The target is a putative zinc ribbon domain-containing protein from unclassified Bacteroidota, and the sequence used may be one domain of it.

Target sequence: MEKQICQSCGITLTEENKGLNADKSQNEEYCHYCFNYGEFTEPKMTLDLQIKKLSEMAISNFNLSEDEALTMAKKTLPKLKRWQH

Starting antibody Fv: VH: QVQLQETGGGLVQPGGSMKISCVTSGFTFSTSTMSWVRQSPGKGLEWVAEIDSEEDEYTTYYAPSVKGRFTVSRDDSQNMVYLQMNNLRAEDTGIYYCAQALRRGAPLAYWGQGTTVTVSS VL: DIVLTQTPLTLPVSPGQRATISCRASQSLSILGLNFLNWYQQKPGQPPKLLVHAATSLESGVPARFSGSGSGTDFTLTIHPVEPEDFATYYCQQNIEYPWTFGGGTKLEIK

Folding the sequences together gives this model.
């Protein structure tokens, strides 16, 4: 079974956390924290801010150094669709 | 040797106010995030409020059930955290624990013994 | 708010047996393989004690007979073998989004 992740924040997608398209159907690429009714909930969010947010969460919960957490976030988040240019 | 001690609980009427305190020792208070968690009689645990360290600009967070009525604050010079509770309701009755997290968003590593707040006519 | 549903509500076991406690979240607690689910133990008259953070990481001093597992929305705390001092109430808690929420608890009782 294939695991889908939010292409903005990386949260694992479930039937309960998918965002909504403009027509209120479920979006298959973004979670409801990031995307709702066809629009990003935080349209001014940047990749740098998302990296900072994920790295802080990782430090708090996974015994990573600041450098390890930052390296992990910089490696993984840019691969997500929202942050690719 | 980590210690957290809550004080100030007691009986209060609905609509009343109360301030509870927590004095701490044995860990670096100034870099810790401090939380209040309550436990209702016969119920489980409910996170109530928390306040970040100075590094995170003392940002405060509240559960929806208490927002606008409760104010969390801290005094780093005395290693103390406070909870001002206004417009108290019967559902605010419970044991109030002070708890420490190493940093913002971390699990609650150390807990005090709790102080009982009873809101009753 | 994220709802955490624990099962069973009460778990009777005999010392020496395996206890398995489930926590199901209403939304995912996983970001890129990082799990934001913690377990606490509470004995009568005492505050909760953190046992496990990040779903699987045992706190210092917690015996190896405790183990956490799971990802996404389904998480498990396992105690094997159960010892007399393990009879307590166990709570899961999520720290992925505010407000932080706890499960309703599972009371581990002597059979």
């Amino acid at each position: 079974m294939e695991k889908q992740i939010c292409q903005s924040c990386g949260i694992t997608l479930t039937e309960e956390n998918k965002g909504l398209n403009a027509d209120k159907s479920q979006n298959e690429e973004y979670c409801h924290y990031c995307f709702n009714y066809g629009e990003f909930t935080e349209p001014k969010m940047t990749l740098d801010l998302q990296i900072k947010k994920l790295s802080e969460m990782a430090i708090s919960n996974f015994n990573l150094s600041e450098d390890e957490a930052l390296t992990m976030a910089k490696k993984t988040l840019p691969k997500l669709k929202r942050w690719q240019h | 040797q980590v210690q957290l001690q809550e004080t100030g609980g007691g009986l209060v009427q609905p609509g009343g106010s109360m301030k509870i305190s927590c004095v701490t020792s044995g860990f670096t208070f100034s870099t810790s995030t401090m939380s209040w968690v309550r436990q209702s009689p016969g119920k489980g645990l409910e996170w109530v409020a928390e306040i970040d360290s100075e590094e995170d600009e003392y940002t405060t967070y509240y559960a929806p059930s208490v927002k606008g009525r409760f104010t969390v604050s801290r005094d780093d010079s005395q290693n103390m955290v406070y909870l001002q509770m206004n417009n108290l309701r019967a559902e605010d009755t419970g044991i109030y624990y002070c708890a420490q997290a190493l940093r913002r968003g971390a699990p609650l590593a150390y807990w005090g013994q709790g102080t009982t707040v009873t809101v009753s006519s | 708010d994220i709802v955490l549903t624990q099962t069973p509500l009460t778990l009777p076991v005999s010392p020496g047996q395996r206890a398995t406690i489930s926590c199901r979240a209403s939304q995912s607690l996983s970001i890129l393989g990082l799990n934001f689910l913690n377990w606490y133990q509470q004995k009568p008259g005492q505050p909760p004690k953190l046992l496990v953070h990040a779903a699987t990481s045992l706190e210092s001093g917690v015996p190896a007979r405790f183990s956490g597992s799971g990802s996404g929305t389904d998480f498990t705390l396992t105690i094997h073998p159960v010892e007399p001092e393990d009879f307590a109430t166990y709570y899961c808690q999520q720290n992925i989004e505010y407000p932080w929420t706890f499960g309703g608890g599972t009371k581990l009782e002597i059979k």

The site has a loop region, including G10, I11, T12 and Y33, and a helical region running through M57 to N61, with F62 just beyond. Initially, VL CDR-L1 lies along target G10 to T12 and reaches M57 and F62, VL CDR-L3 meets I11, Y33 and N61, and VH CDR-H3 meets I59 to N61. Binder residues are marked VH or VL and numbered sequentially along each chain. All structures and outcomes here are predicted by a model, and none is measured.

The first variant combines VH R103->S, VL I31->H and VL L34->A, and is far inferior to the start by the score. It cannot be placed reliably on the target. The original side chains pack against target I59 and S60 (VH R103), G10, I11 and M57 (VL I31), and A58 and F62 (VL L34). Smaller or more polar residues plausibly weaken all three patches, though their shares are unknown.

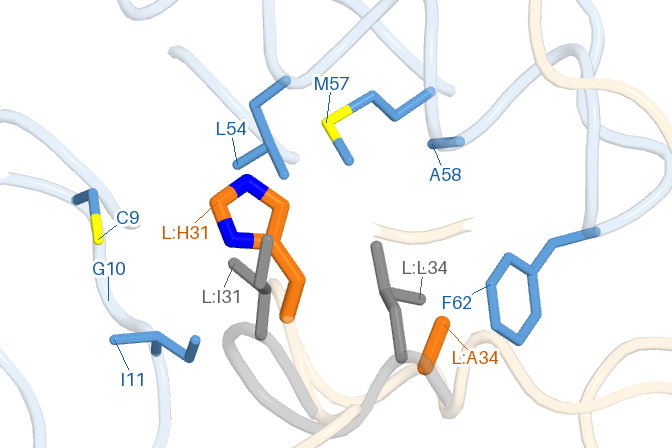
VL I31->H and L34->A laid onto the earlier pose near target I11, M57 and F62, with old side chains gray, new ones orange and target residues blue. In every panel, a dashed line is a polar contact in that particular model; the discussion ignores those that don't recur across predictions.

VL E97->M is expected to enhance affinity. Glutamate both hydrogen-bonds to and packs against target Y33, while methionine keeps only the packing. An uncharged, flexible side chain may suit the aromatic ring well enough to outweigh the lost bond. This variant becomes the running best.

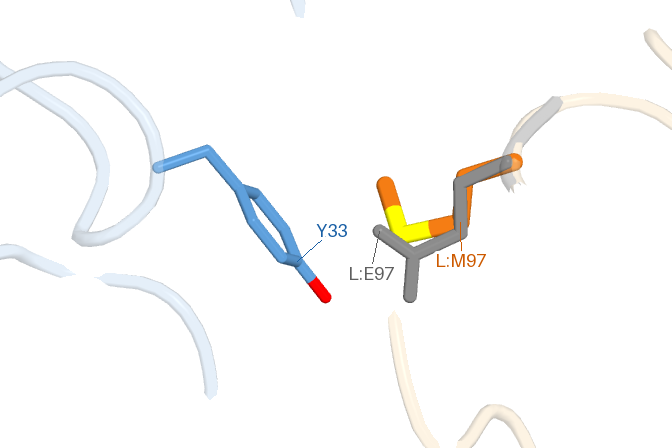
VL E97->M beside target Y33.

Together, VL Q27->W, S28->W and I31->H are expected to reduce affinity greatly, and no dependable binding pose emerges. In the running best, VL Q27 hydrogen-bonds to target H32 and Y33, and VL S28 to the backbone of target T12. Two bulky indoles may disrupt this polar edge. Histidine at VL 31 is again a suspect, but is not tested alone.

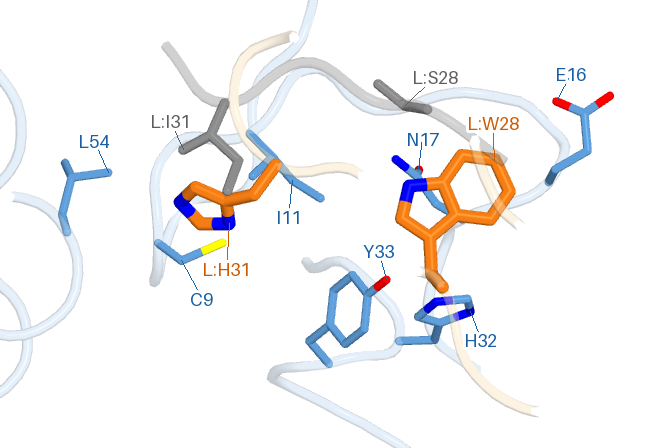
VL I31->H and S28->W near target I11, N17, H32 and Y33.

VL I31->L alone is inferior by the score and is set aside. Leucine keeps the packing on target I11 and M57 but loses G10. VL S28 also loses target I11, while VL H53 gains N61. Moving the side-chain branch seems to shift how the loop sits.

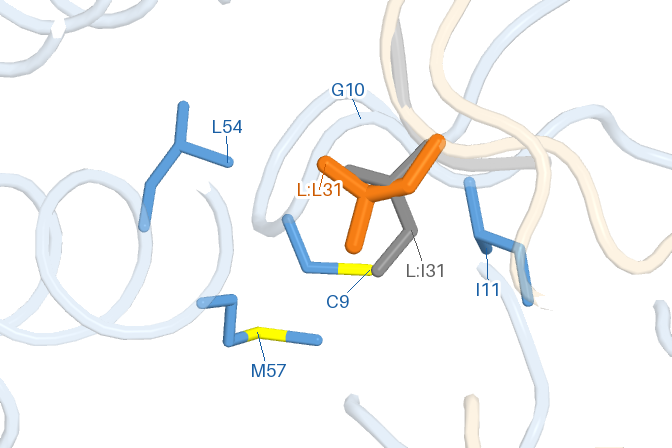
VL I31->L among target G10, I11, L54 and M57.

With VH R104->A, VL S30->G and VL L34->H, the design is far inferior by the score, and its placement is uncertain. VH R104 and VL S30 bond through their backbones to target S60 and T12, which the new residues could in principle also do. Glycine may loosen the loop, however, and histidine may suit target F62 less well than leucine does.

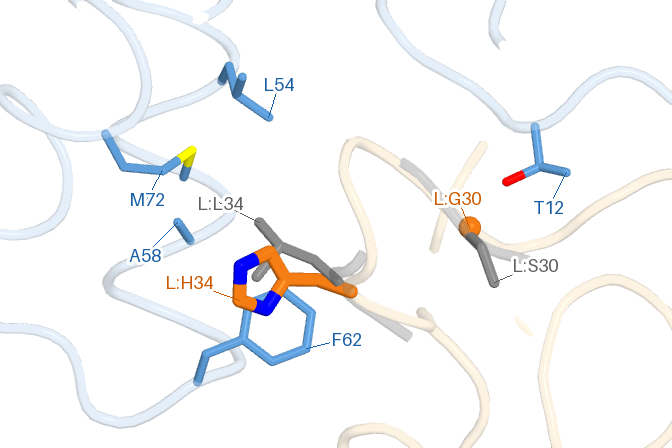
VL S30->G and L34->H near target T12, A58 and F62.

The combination of VH P107->V, VL S30->T and VL N35->E is expected to reduce affinity sharply. VL T30 keeps the backbone bond to target T12, and VL E35 adds one to target N61. VH 107 only grazes the target either way, but VH G105 loses its bond to target N61 and VH A106 its packing on S60. The proline may help shape CDR-H3, though this variant does not isolate it.

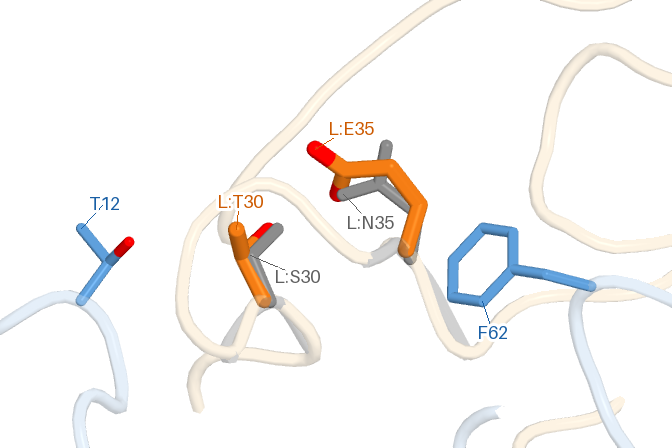
VL S30->T and N35->E with target T12 and F62.

VL L32->S by itself is far inferior by the score, leaving no credible pose. Leucine packs on target G10 and L77 while its backbone bonds to that of G10. Serine retains the backbone groups but offers little nonpolar surface, which suggests that the side chain helps anchor the loop.

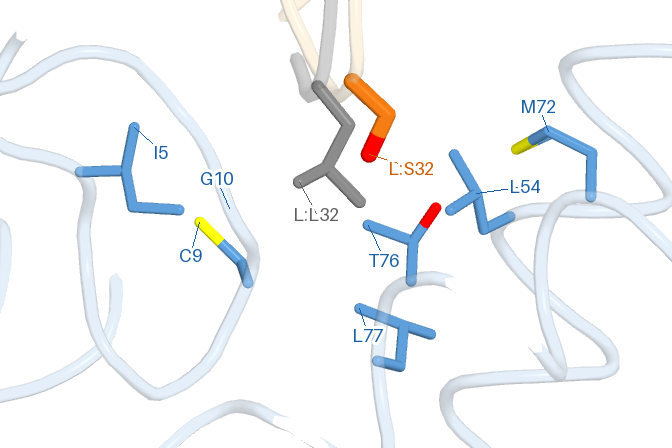
VL L32->S near target G10, T76 and L77.

VL S30->P is expected to reduce affinity severely, and the model cannot settle on a complex. Serine makes a backbone-to-backbone hydrogen bond with target T12. Proline has no amide hydrogen and restricts the backbone, and either feature could break that pairing.

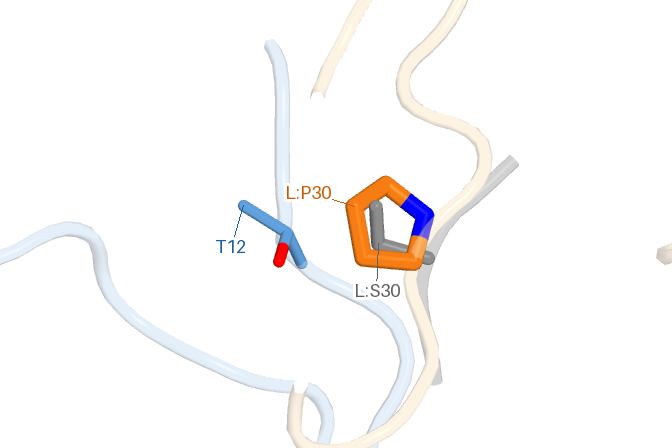
VL S30->P beside target T12.

VL G33->D is inferior by the score. Neither residue holds a steady target contact, and the neighbouring VL L32 and L34 actually gain packing on target T76 and A58. The contacts do not explain the result, though the turn may need glycine's flexibility.

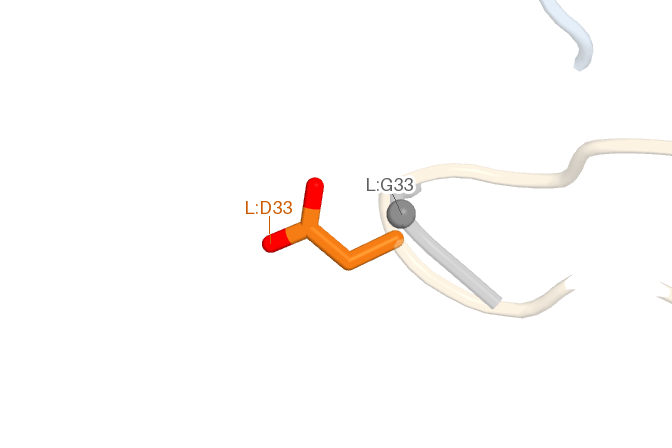
VL G33->D, with no target residue close enough to be drawn.

A variant carrying VH G105->D, VL L34->V and VL A54->V is expected to reduce affinity greatly and has no trustworthy pose. Beforehand, the VH G105 backbone bonds to target N61, and both VL residues pack on target F62. Two branched valines may fit that ring poorly, and aspartate may bring negative charge too near target E56.

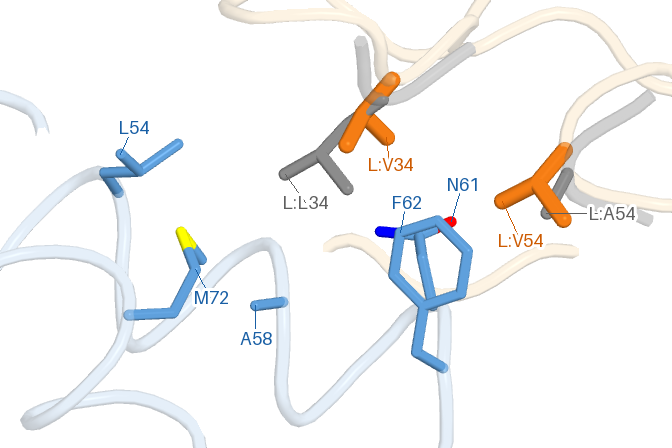
VL L34->V and A54->V around target A58, N61 and F62.

VH G105->Y, VL I31->L and VL I96->L together are far superior by the score. Tyrosine keeps the backbone bond to target N61 and adds packing on K53, E56 and M57, covering helix surface that glycine cannot reach. VL L31 contacts target L54 as well as G10, I11 and M57, and VL L96 stays on I11. VH R104 gains a salt bridge with target E56, although it also nears the like-charged K52. VL L32 gains target L54, and VL S28 loses I11. The tyrosine is a plausible main contributor, since VL I31->L alone is unfavourable, but the effects cannot be separated. All three replacements enter the running best.

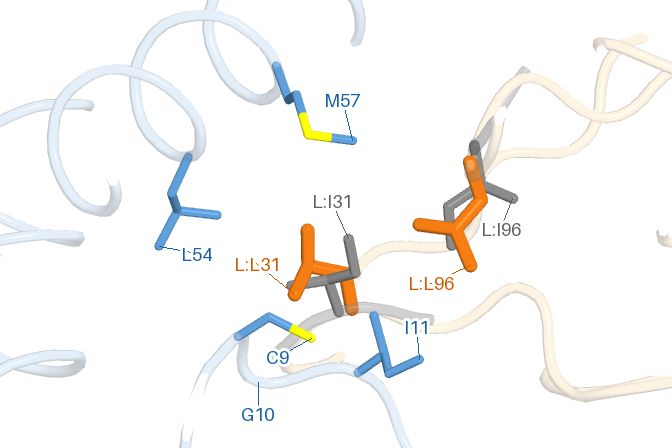
VL I31->L and I96->L near target G10, I11, L54 and M57.

Combining VH R104->G, VH A106->S and VL S28->G gives a design far inferior by the score, with no well-defined pose. Glycine removes the arginine's salt bridge to target E56 and the VL S28 side chain beside target T12, and may make both loops floppier. VH A106 only brushes target S60 and N61, so its part is unclear.

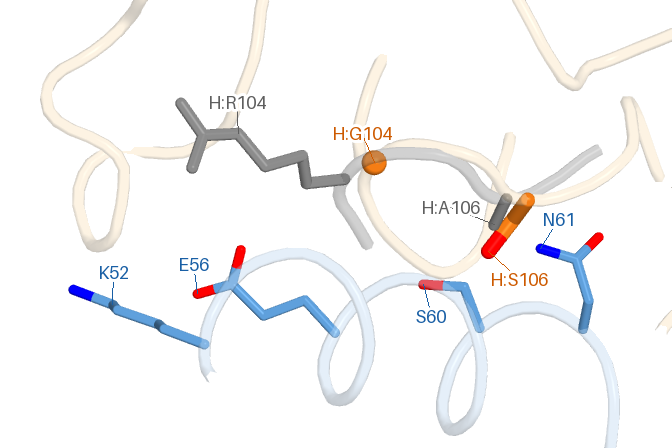
VH R104->G and A106->S near target K52, E56, S60 and N61.

VL A55->V is expected to enhance affinity and joins the running best. Neither residue contacts the target steadily, and the only interface change is that VL L32 leaves target L54. The contacts offer no explanation, although valine might support the nearby loops.

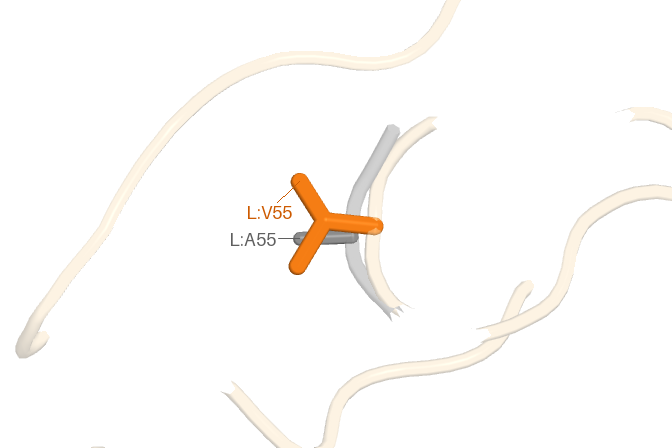
VL A55->V, with no target residue within drawing range.

The set VH R103->K, VL S28->D and VL L32->P is inferior by the score. Lysine keeps target S60 but loses I59, and aspartate adds a salt bridge to target K3. Proline packs on target T76 but gives up both the packing and the backbone bond at G10. The VL S30 bond to target T12 also disappears, as does packing by VL Q27 on Y33 and VL M97 on I11. The new salt bridge and a contact from VL L34 to target A58 apparently do not compensate.

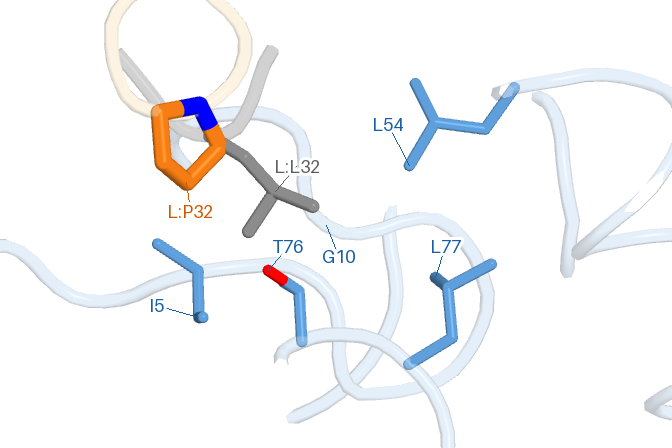
VL L32->P near target G10, T76 and L77.

VH D56->S is about level by the score and is not adopted. It removes a negative charge close to target E56, and serine makes no lasting contact. That repulsion seems to cost little.

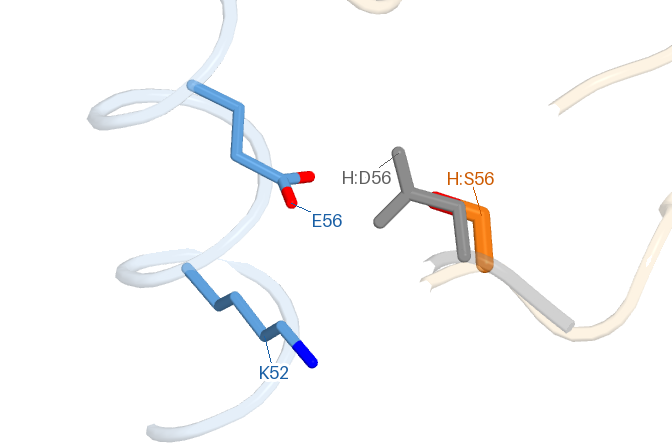
VH D56->S near target K52 and E56.

VL S28->Q is expected to reduce affinity. Glutamine reaches target T14 as well as T12, and VL L34 gains target A58, but VL L32 loses its backbone bond to target G10. The longer side chain may nudge the loop out of register.

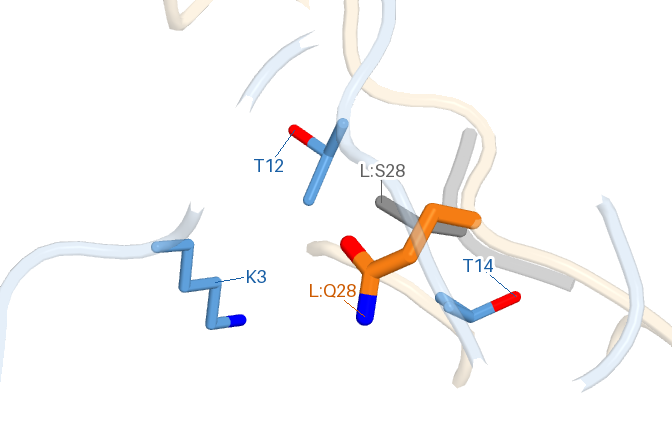
VL S28->Q with target K3, T12 and T14.

VL S30->Y is inferior by the score. Tyrosine makes only glancing contact with target I11 and T12, and the backbone bonds to both T12 and G10 are lost. VL L32 and L34 gain packing on target L77 and A58, but the bulky ring probably displaces the paired backbones.

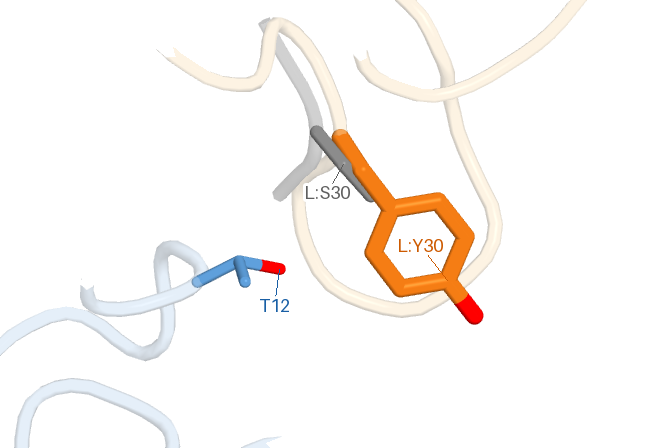
VL S30->Y beside target T12.

The best design overall carries VH G105->Y and VL I31->L, A55->V, I96->L and E97->M. It is far superior to the start by the score, and its interface is predicted with confidence.

Final design: VH: QVQLQETGGGLVQPGGSMKISCVTSGFTFSTSTMSWVRQSPGKGLEWVAEIDSEEDEYTTYYAPSVKGRFTVSRDDSQNMVYLQMNNLRAEDTGIYYCAQALRRYAPLAYWGQGTTVTVSS VL: DIVLTQTPLTLPVSPGQRATISCRASQSLSLLGLNFLNWYQQKPGQPPKLLVHAVTSLESGVPARFSGSGSGTDFTLTIHPVEPEDFATYYCQQNLMYPWTFGGGTKLEIK

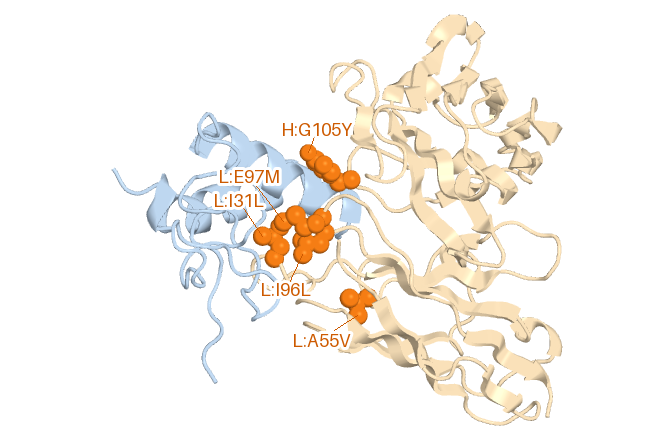
The whole final complex, with the target pale blue, the binder pale orange and side chains that differ from the start as orange spheres.

The predictions favor a CDR-L1 that pairs its backbone with the target loop, VL S30 with T12 and VL L32 with G10. That goes with small serines at VL 28 and 30, glycine at VL 33 and leucine at VL 32. Nonpolar side chains at VL 31, 96 and 97 cover target I11, with methionine favored over glutamate beside Y33, while VL Q27 hydrogen-bonds to target N17 and Y33. VL L34, F36 and A54 enclose target F62, and valine is favored at VL 55 for reasons that remain unclear.

On the helix, the favored arrangement has VH Y105 lying across target K53, E56 and M57, VH R104 pairing with E56, and VH R103 packing on I59 and S60. Target N61 takes hydrogen bonds from the VH 105 backbone and VL N95.

The predictions argue against proline or tyrosine at VL 30, serine at VL 32, glutamine at VL 28 and aspartate at VL 33. Histidine at VL 31, replacements of VL L34 and removal of the CDR-H3 arginines appear only in unfavourable combinations, so they are less certain warnings. Extra contacts at the edge of the site are not expected to repay the loss of the backbone bonds to target G10 and T12.